# Mutating a minibinder against an AraC-type domain

The target was an AraC-type arabinose-binding/dimerisation domain-containing protein from Actinomycetes.

Target sequence: MAQERSEQQALSEGSEVHSEPGQSPEVVTAGAVDQGRDAGTTGATATRVPLTDRAASRGGKPGAAAVLDGPRVKVVSFEFAAGDVLADHAARHPVLIQVIRGRVDFTLPDGPIELGPGELLHLEPMLRHAVRAIEPTTLTVTMLLPEA

Starting binder sequence: NPLRELWAYFLIYQGDKESIERVYKIFKEMLKELEEEYKKRGRGKEAIEEVKRYIKYLEKLLKEVEEEEQ

Predicted complex (target, then binder):
Amino acid sequence: MAQERSEQQALSEGSEVHSEPGQSPEVVTAGAVDQGRDAGTTGATATRVPLTDRAASRGGKPGAAAVLDGPRVKVVSFEFAAGDVLADHAARHPVLIQVIRGRVDFTLPDGPIELGPGELLHLEPMLRHAVRAIEPTTLTVTMLLPEA
Amino acid sequence: NPLRELWAYFLIYQGDKESIERVYKIFKEMLKELEEEYKKRGRGKEAIEEVKRYIKYLEKLLKEVEEEEQ
Repeated sequence: MAQERSEQQALSEGSEVHSEPGQSPEVVTAGAVDQGRDAGTTGATATRVPLTDRAASRGGKPGAAAVLDGPRVKVVSFEFAAGDVLADHAARHPVLIQVIRGRVDFTLPDGPIELGPGELLHLEPMLRHAVRAIEPTTLTVTMLLPEA
Repeated sequence: NPLRELWAYFLIYQGDKESIERVYKIFKEMLKELEEEYKKRGRGKEAIEEVKRYIKYLEKLLKEVEEEEQ
């Protein structure tokens, strides 16, 4: 993966011309030199990822997109219409939940809470929860994965 | 894109072992179809690589679930 990125970095110099908000993921920083065996183990990149409008709500369920899908971090962005429901579930790994825009009722074992922009909700693994959008909402779930 | 949406929902709904196994079988079957299409028409290599990454993650999860049962 890191070796492949070095060639893509060189090809993507023109993508800075195309780095408009709301577009595809964009590498915005790359390593200067790949000299020796550390290229695959040294972090050298930063990637800008648009979070909003990545999928469409339908049938009372939010649209979902895996907007960042790395080995240690995965981010799913959800687009809810008002009243859309993400039914009761649990994740195997710790997650961070943020509302980018909008507002949700977030159901936890001890009852519902309301979550909106400017707040961060951390869930421990296997904690059950459900989400209902109070208004049109973009919500992200960031999964924190152990090193392989 | 139904493939990527299935993946996104699966990442959140990593339910029981049966659910992981079902999604694994779906992606394994899809990989076979994509590889056959690539052999015939030379198209879809990126989709093949994407599905292979999903399968690798699913295999890791299945090993973790099996270890928990023991």

Every structure and binding effect described here was predicted by computation, not measured.

## 1. L11Y and I12Q

In the starting design, the first baseline, Leu11 lay against target Lys74, Val76 and Met143, and Ile12 against target Val76, Phe78, His89 and Val141. The L11Y/I12Q variant was expected to bind far more weakly. No reliable pose emerged. Added bulk or polarity may have suited this largely nonpolar surface poorly.

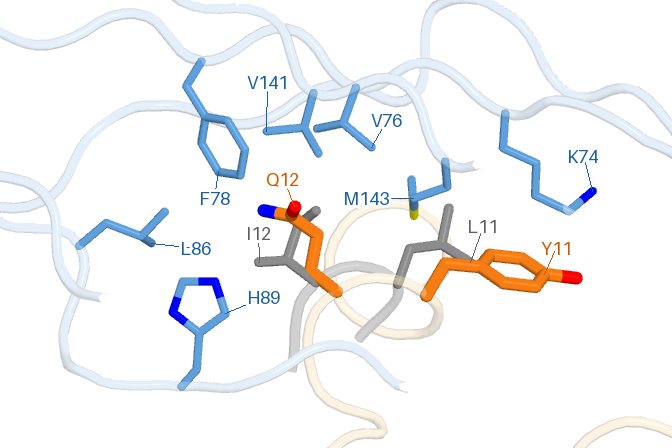
L11Y and I12Q near target Val76, Phe78 and Met143, with old side chains gray, new ones orange and target residues blue. The close-ups each come from a single predicted structure, whose polar contacts are dashed; the description keeps to bonds found in a majority of the models.

## 2. Y13R, R53E and Y54H

Binder Tyr13 touched target Leu86 and His89 and hydrogen-bonded to the Ala87 backbone. Binder Arg53 had no stable contact, and Tyr54 grazed target Asp69. Applied to the baseline, Y13R, R53E and Y54H strongly disfavored predicted binding. The pose became uncertain, perhaps through loss of the ring at position 13.

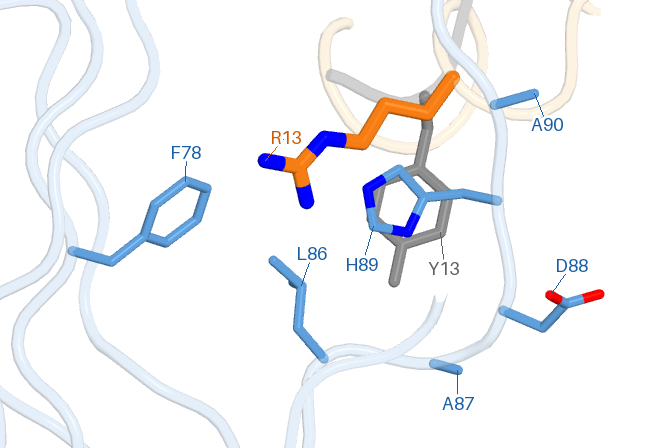
Y13R overlaid on the earlier pose, near target Leu86, Ala87 and His89.

## 3. Y9I and K60E

Binder Tyr9 hydrogen-bonded to the target's Pro62 backbone and rested on its Ala64, Phe78 and Leu86, while binder Lys60 skimmed target Pro146 and Ala148. Predicted affinity with Y9I and K60E was compromised. Ile9 only brushed target Ala64, and Glu60 target Ala148. Binder Trp7 gained packing against target Asp69, apparently too little to replace the tyrosine's contacts.

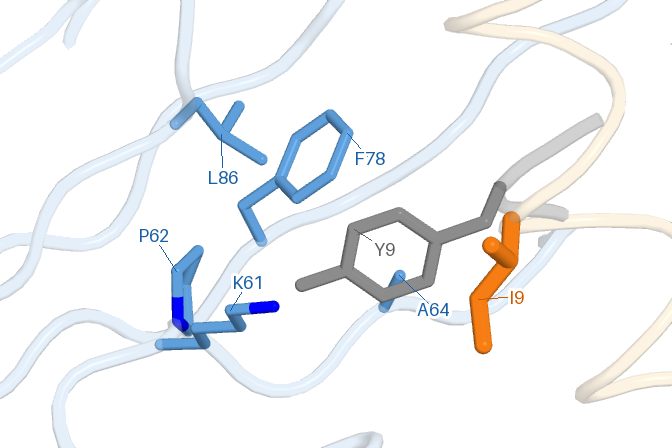
Y9I near target Pro62, Ala64, Phe78 and Leu86.

## 4. L3Y, Y9I and Q14V

Y9I recurred with L3Y and Q14V. Binder Leu3 had no lasting contact, and Gln14 lightly touched target Ala90, Arg92, His93 and Met143. The computed result was a loss of binding relative to the baseline. The binder could not be placed reliably, and removal of Tyr9 was again a plausible cause.

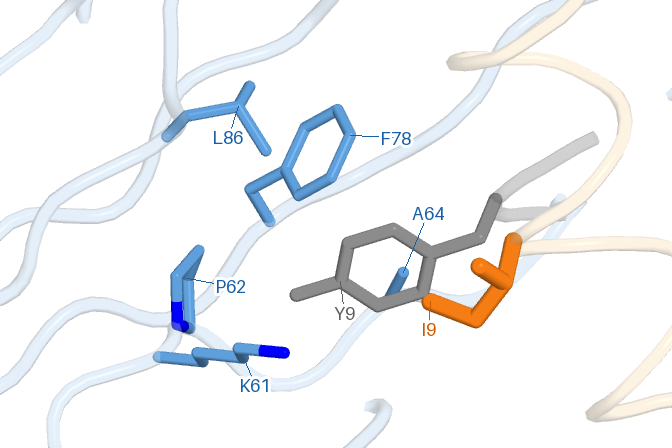
Y9I overlaid on the earlier pose, near target Pro62, Phe78 and Leu86.

## 5. E5L and A8L

Binder Glu5 formed a salt bridge with target Arg58, and Ala8 sat against target Ala64, Ala65 and Ala66. With E5L and A8L, the binder ranked far below the baseline in predicted binding. Its pose was unresolved. Leucine could not keep the charge pair at position 5 and may have crowded position 8.

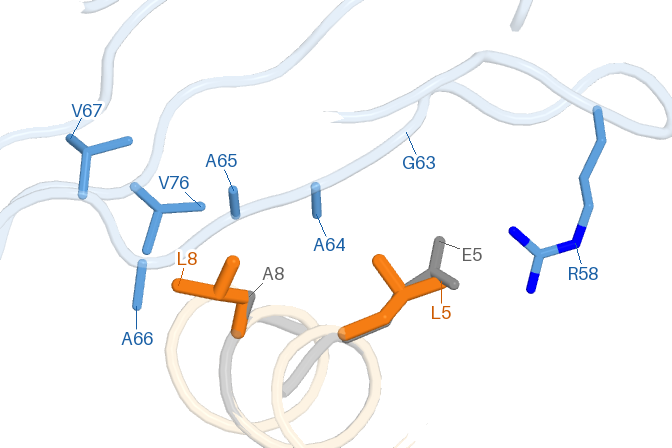
E5L and A8L overlaid on the earlier pose, near target Arg58 and Ala64 to Ala66.

## 6. R53F, K60M and L61E

On the binder's third helix, Arg53 lacked a stable partner, Lys60 skimmed target Pro146 and Ala148, and Leu61 grazed target Arg92 and His93. The R53F/K60M/L61E variant was expected to bind much more weakly. No dependable pose remained. Such faint contacts did not explain the loss, although a charge at 61 might have disturbed the binder's own packing.

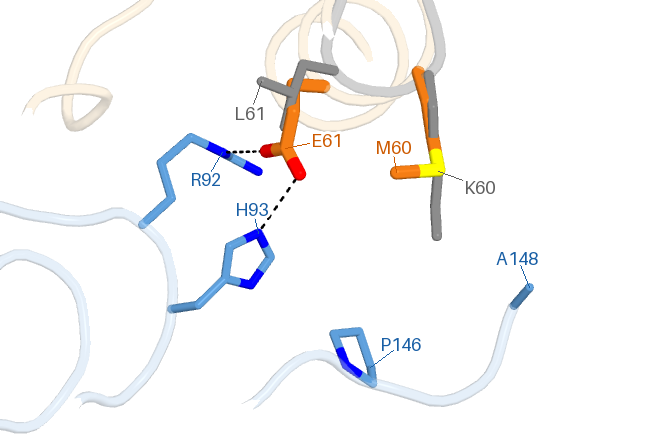
K60M and L61E near target Arg92, His93, Pro146 and Ala148.

## 7. L11W and Y13L

Binder Leu11 contacted target Lys74, Val76 and Met143, while Tyr13 engaged target Leu86, Ala87 and His89. Together, L11W and Y13L disfavored modelled binding. The new contacts were uncertain. Tryptophan may have been too large, or leucine a poor substitute for a flat ring.

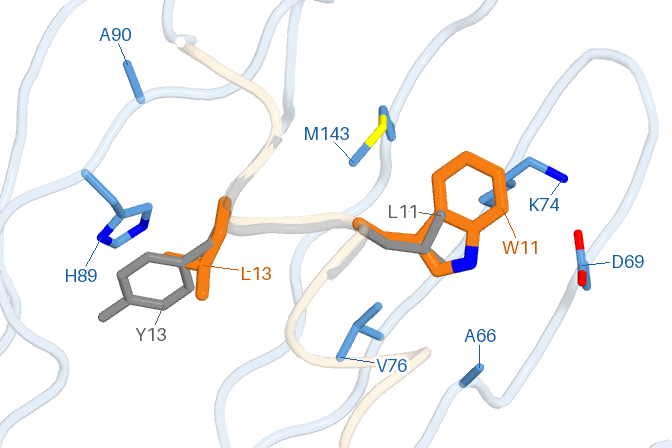
L11W and Y13L near target Lys74, Val76, His89 and Met143.

## 8. E5N and V65E

Binder Glu5 paired with target Arg58, and Val65 leaned on target Arg92. Predicted affinity with E5N and V65E was severely compromised. No clear pose was found. As in variant 5, the charge facing target Arg58 was gone, but neither variant isolated that change.

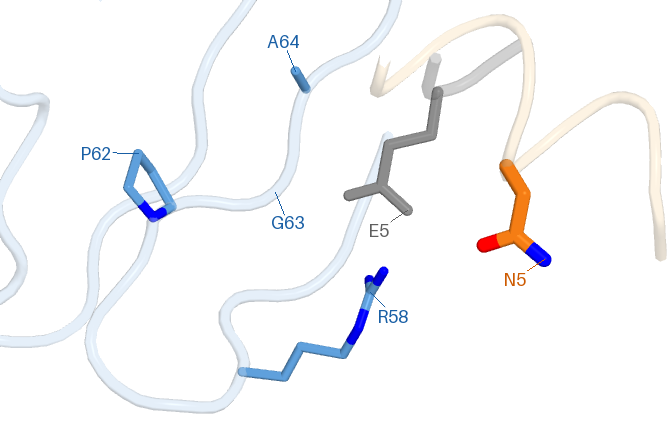
E5N overlaid on the earlier pose, near target Arg58 and Ala64.

## 9. I12V and G44Y

Binder Ile12 nestled among target Val76, Phe78, His89 and Val141, whereas Gly44, in a binder loop, had no stable contact. For I12V with G44Y, the computed result was a gain in binding, and this variant became the baseline. Val12 kept the same partners, and Tyr44 gained none. The smaller valine may have fitted more easily, though an indirect effect of Tyr44 remained possible.

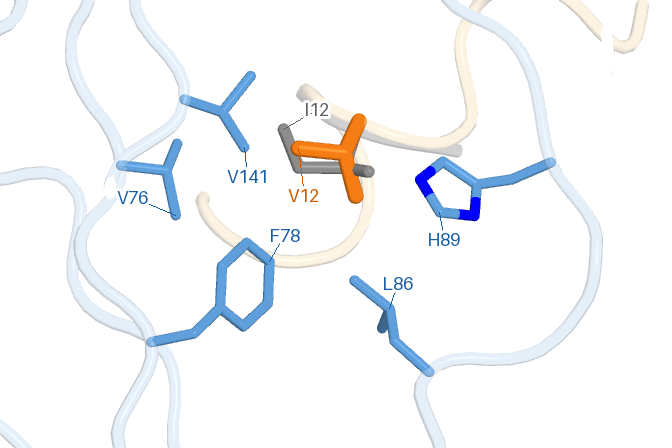
I12V near target Val76, Phe78, His89 and Val141.

## 10. Y13V and G15L

Binder Tyr13 now touched target His89 and bonded to the Ala87 backbone. The binder's Gly15 backbone hydrogen-bonded to target Arg92 and the Ala90 backbone. With Y13V and G15L, the binder was predicted to rank below the baseline. Val13 still met target His89, while Leu15 lay on target Ala90 and kept the Arg92 bond. The lost bonds to target Ala87 and Ala90 may have contributed.

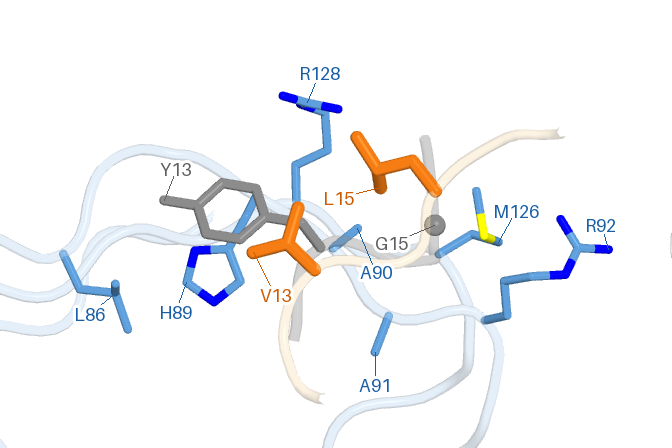
Y13V and G15L near target His89, Ala90 and Arg92.

## 11. V12T, Y13F and V23A

Binder Val12 occupied the patch around target Val76 and Phe78, Tyr13 engaged target Ala87 and His89, and binder Val23 had no lasting contact. The V12T/Y13F/V23A variant was expected to bind far more weakly. Its placement was unreliable. Threonine resembles valine in shape, but its hydroxyl may have been costly to bury.

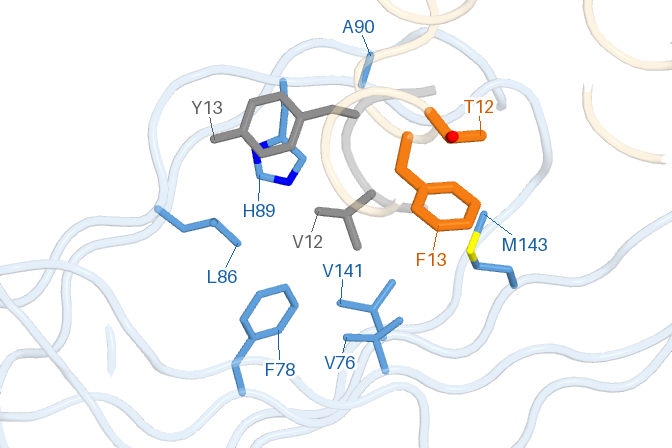
V12T and Y13F overlaid on the earlier pose, near target Val76, Phe78 and His89.

## 12. Y13L and G15L

Y13L and G15L again replaced the binder residues that engaged target Ala87, His89, Ala90 and Arg92. Applied to the baseline, they strongly disfavored predicted binding. No trustworthy pose emerged. Only position 13 differed from variant 10, suggesting that leucine fitted there even less well than valine in this setting.

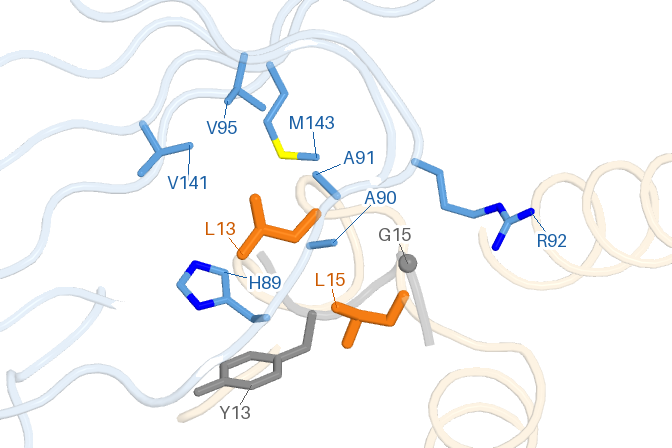
Y13L and G15L overlaid on the earlier pose, near target His89, Ala90 and Arg92.

## 13. V12I, Q14T and G15D

Binder Val12 touched target Val76, Phe78, His89 and Val141, Gln14 rested on target Arg92, and Gly15 bonded to target Ala90 and Arg92. Computed affinity with V12I, Q14T and G15D was reduced.

Ile12 exchanged target Val76 and Val141 for Leu86. Thr14 hydrogen-bonded to target Arg92, and Asp15 gained a salt bridge with target Arg128 but lacked the Ala90 backbone bond. Binder Glu33 also neared the like-charged target Glu7. The new bonds apparently did not offset these disruptions.

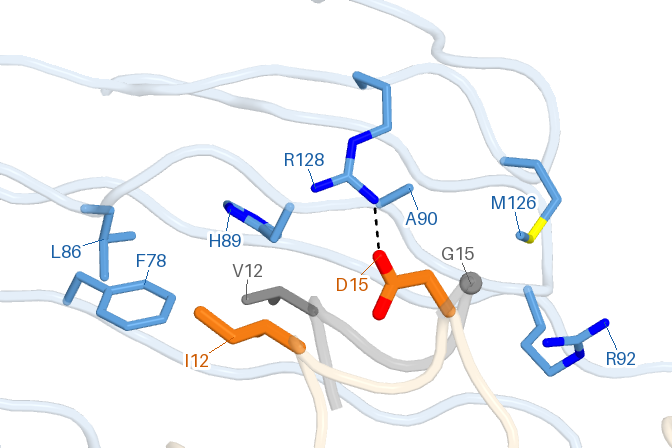
V12I and G15D near target Phe78, His89, Ala90 and Arg128.

## 14. P2K, Y13F and A47D

Binder Pro2 and Ala47 had no stable contacts, while Tyr13 touched target His89 and bonded to the Ala87 backbone. For P2K, Y13F and A47D, the predicted result was a gain in binding, and all three were carried forward. Phe13 gave up the hydrogen bond but packed against target Leu86 and His89, suggesting that the ring mattered more than the hydroxyl. Binder Lys2 and Asp47 found no steady partners but may have helped indirectly.

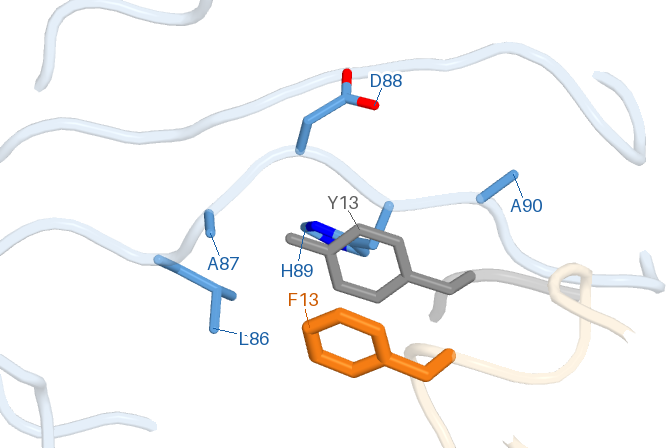
Y13F near target Leu86, Ala87 and His89.

## 15. I20Y and E33N

On the binder's second helix, Ile20 grazed target Arg92 and Glu33 had no lasting contact. With I20Y and E33N, the binder ranked above the baseline in predicted binding and replaced it.

Tyr20 still only grazed target Arg92, and Asn33 found no steady partner, but the pose shifted. Binder Glu5 gained packing and a hydrogen bond at target Ala64, Ala8 reached target Val76, and Gln14 lost a backbone bond to target Arg92. The benefit may have come from better seating of the first helix.

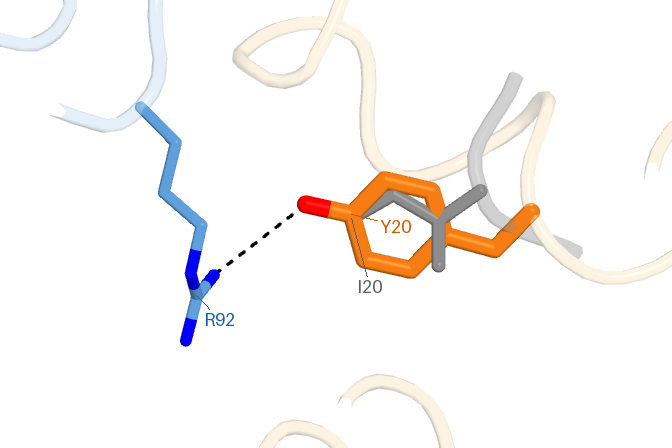
I20Y near target Arg92.

## 16. V12I and F13L

Binder Val12 met target Val76, Phe78, His89 and Val141, and Phe13 covered target Leu86 and His89. The V12I/F13L variant was expected to bind much more weakly. Ile12 lost target Val76, and Leu13 made only glancing contacts elsewhere. Binder Glu5, Gln14 and Asp16 also lost interactions, although Tyr20 settled onto target Arg92. Valine and the ring together had probably helped seat their neighbors.

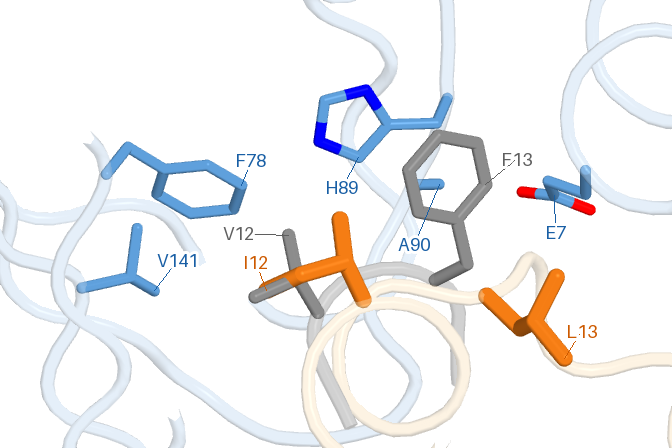
V12I and F13L near target Phe78, His89 and Val141, with the old binder overlaid on the new pose.

## 17. Y9Q, K17Q and E64Y

Binder Tyr9 engaged target Pro62, Ala64, Phe78 and Leu86. Target Arg92 lay near the like-charged binder Lys17 and formed a salt bridge with binder Glu64. Predicted affinity with Y9Q, K17Q and E64Y was greatly compromised. The pose was unresolved. Losing the ring at 9 and the salt bridge plausibly outweighed any relief from repulsion.

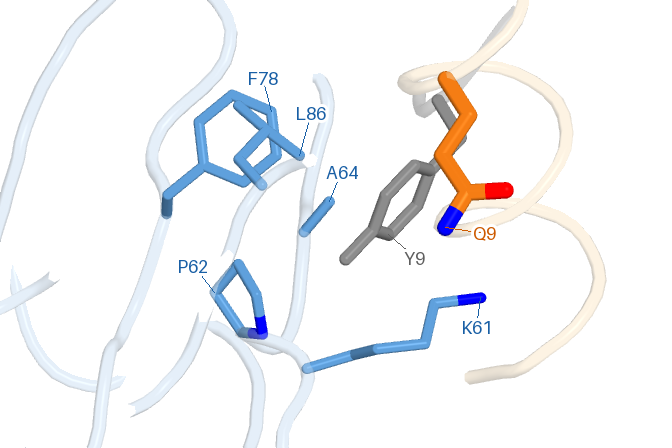
Y9Q overlaid on the earlier pose, near target Pro62, Phe78 and Leu86.

## 18. Y9W, Y20Q and E68D

Binder Tyr9 bonded to the target's Pro62 backbone, while binder Tyr20 brushed target Arg92 and Glu68 paired with that arginine. For Y9W, Y20Q and E68D, the computed result was a large loss of binding.

Trp9 packed against target Pro62, Ala64, Phe78 and Leu86 without the hydrogen bond. Asp68 kept the salt bridge, and Gln20 had no stable contact. The pose shifted, adding packing for binder Trp7 and Val12 but parting Glu5 from target Ala64 and Asp16 from target His89. The larger ring may have displaced the helix.

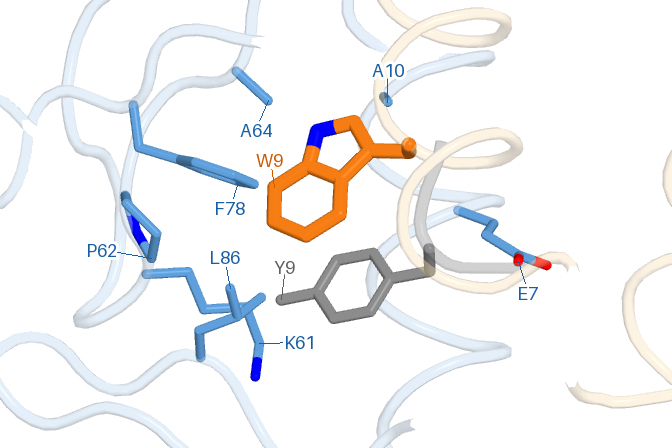
Y9W near target Pro62, Ala64, Phe78 and Leu86.

## 19. W7K and A8Y

Binder Trp7 hydrogen-bonded to target Asp69, and Ala8 fitted against target Ala64, Ala65, Ala66 and Val76. With W7K and A8Y, the binder was predicted to rank far below the baseline. No reliable pose remained. Like leucine earlier, tyrosine probably crowded position 8, though losing Trp7 may also have mattered.

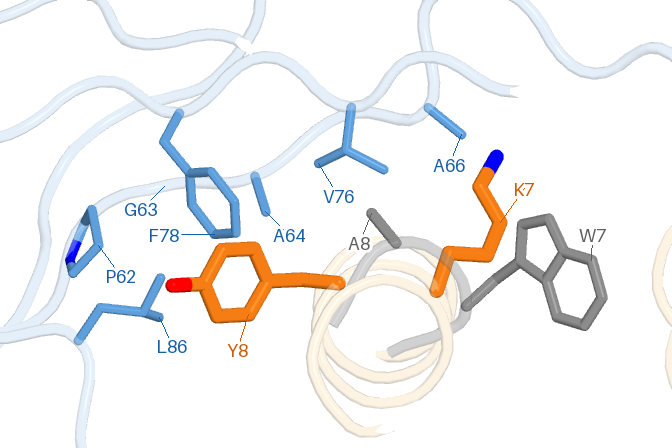
W7K and A8Y overlaid on the earlier pose, near target Ala64, Ala66 and Val76.

## What the predictions favored

Variant 15 was the best design, predicted to bind far better than the start. It carried P2K, I12V, Y13F, I20Y, E33N, G44Y and A47D.

Final binder sequence: NKLRELWAYFLVFQGDKESYERVYKIFKEMLKNLEEEYKKRGRYKEDIEEVKRYIKYLEKLLKEVEEEEQ

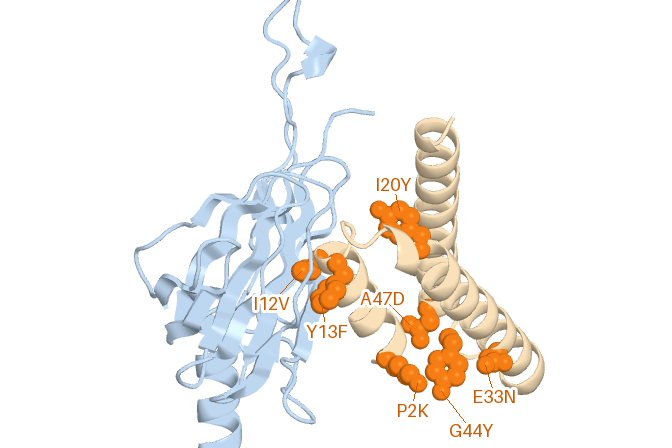
The final complex, with the target pale blue, the binder pale orange and side chains that differ from the start as orange spheres.

Because mutations came in groups, preferences at single positions were inferences. The binder's first helix carried the core of the interface. There the predictions favored a small Ala8 against the target's alanine stretch, Tyr9 for both packing and a hydrogen bond, Leu11 and a compact, nonpolar Val12 around target Val76, and an aromatic ring at 13, with no need for a hydroxyl, against target Leu86 and His89.

Polar contacts surrounded this core. Binder Glu5 paired with target Arg58, Trp7 with target Asp69, Gly15 with the target's Ala90 backbone, Asp16 with target Arg128, and Glu64 and Glu68 with target Arg92. The predictions favored keeping this rim while avoiding bulk at binder positions 8 and 11, replacement of Tyr9, polar side chains at 12 and nonaromatic ones at 13.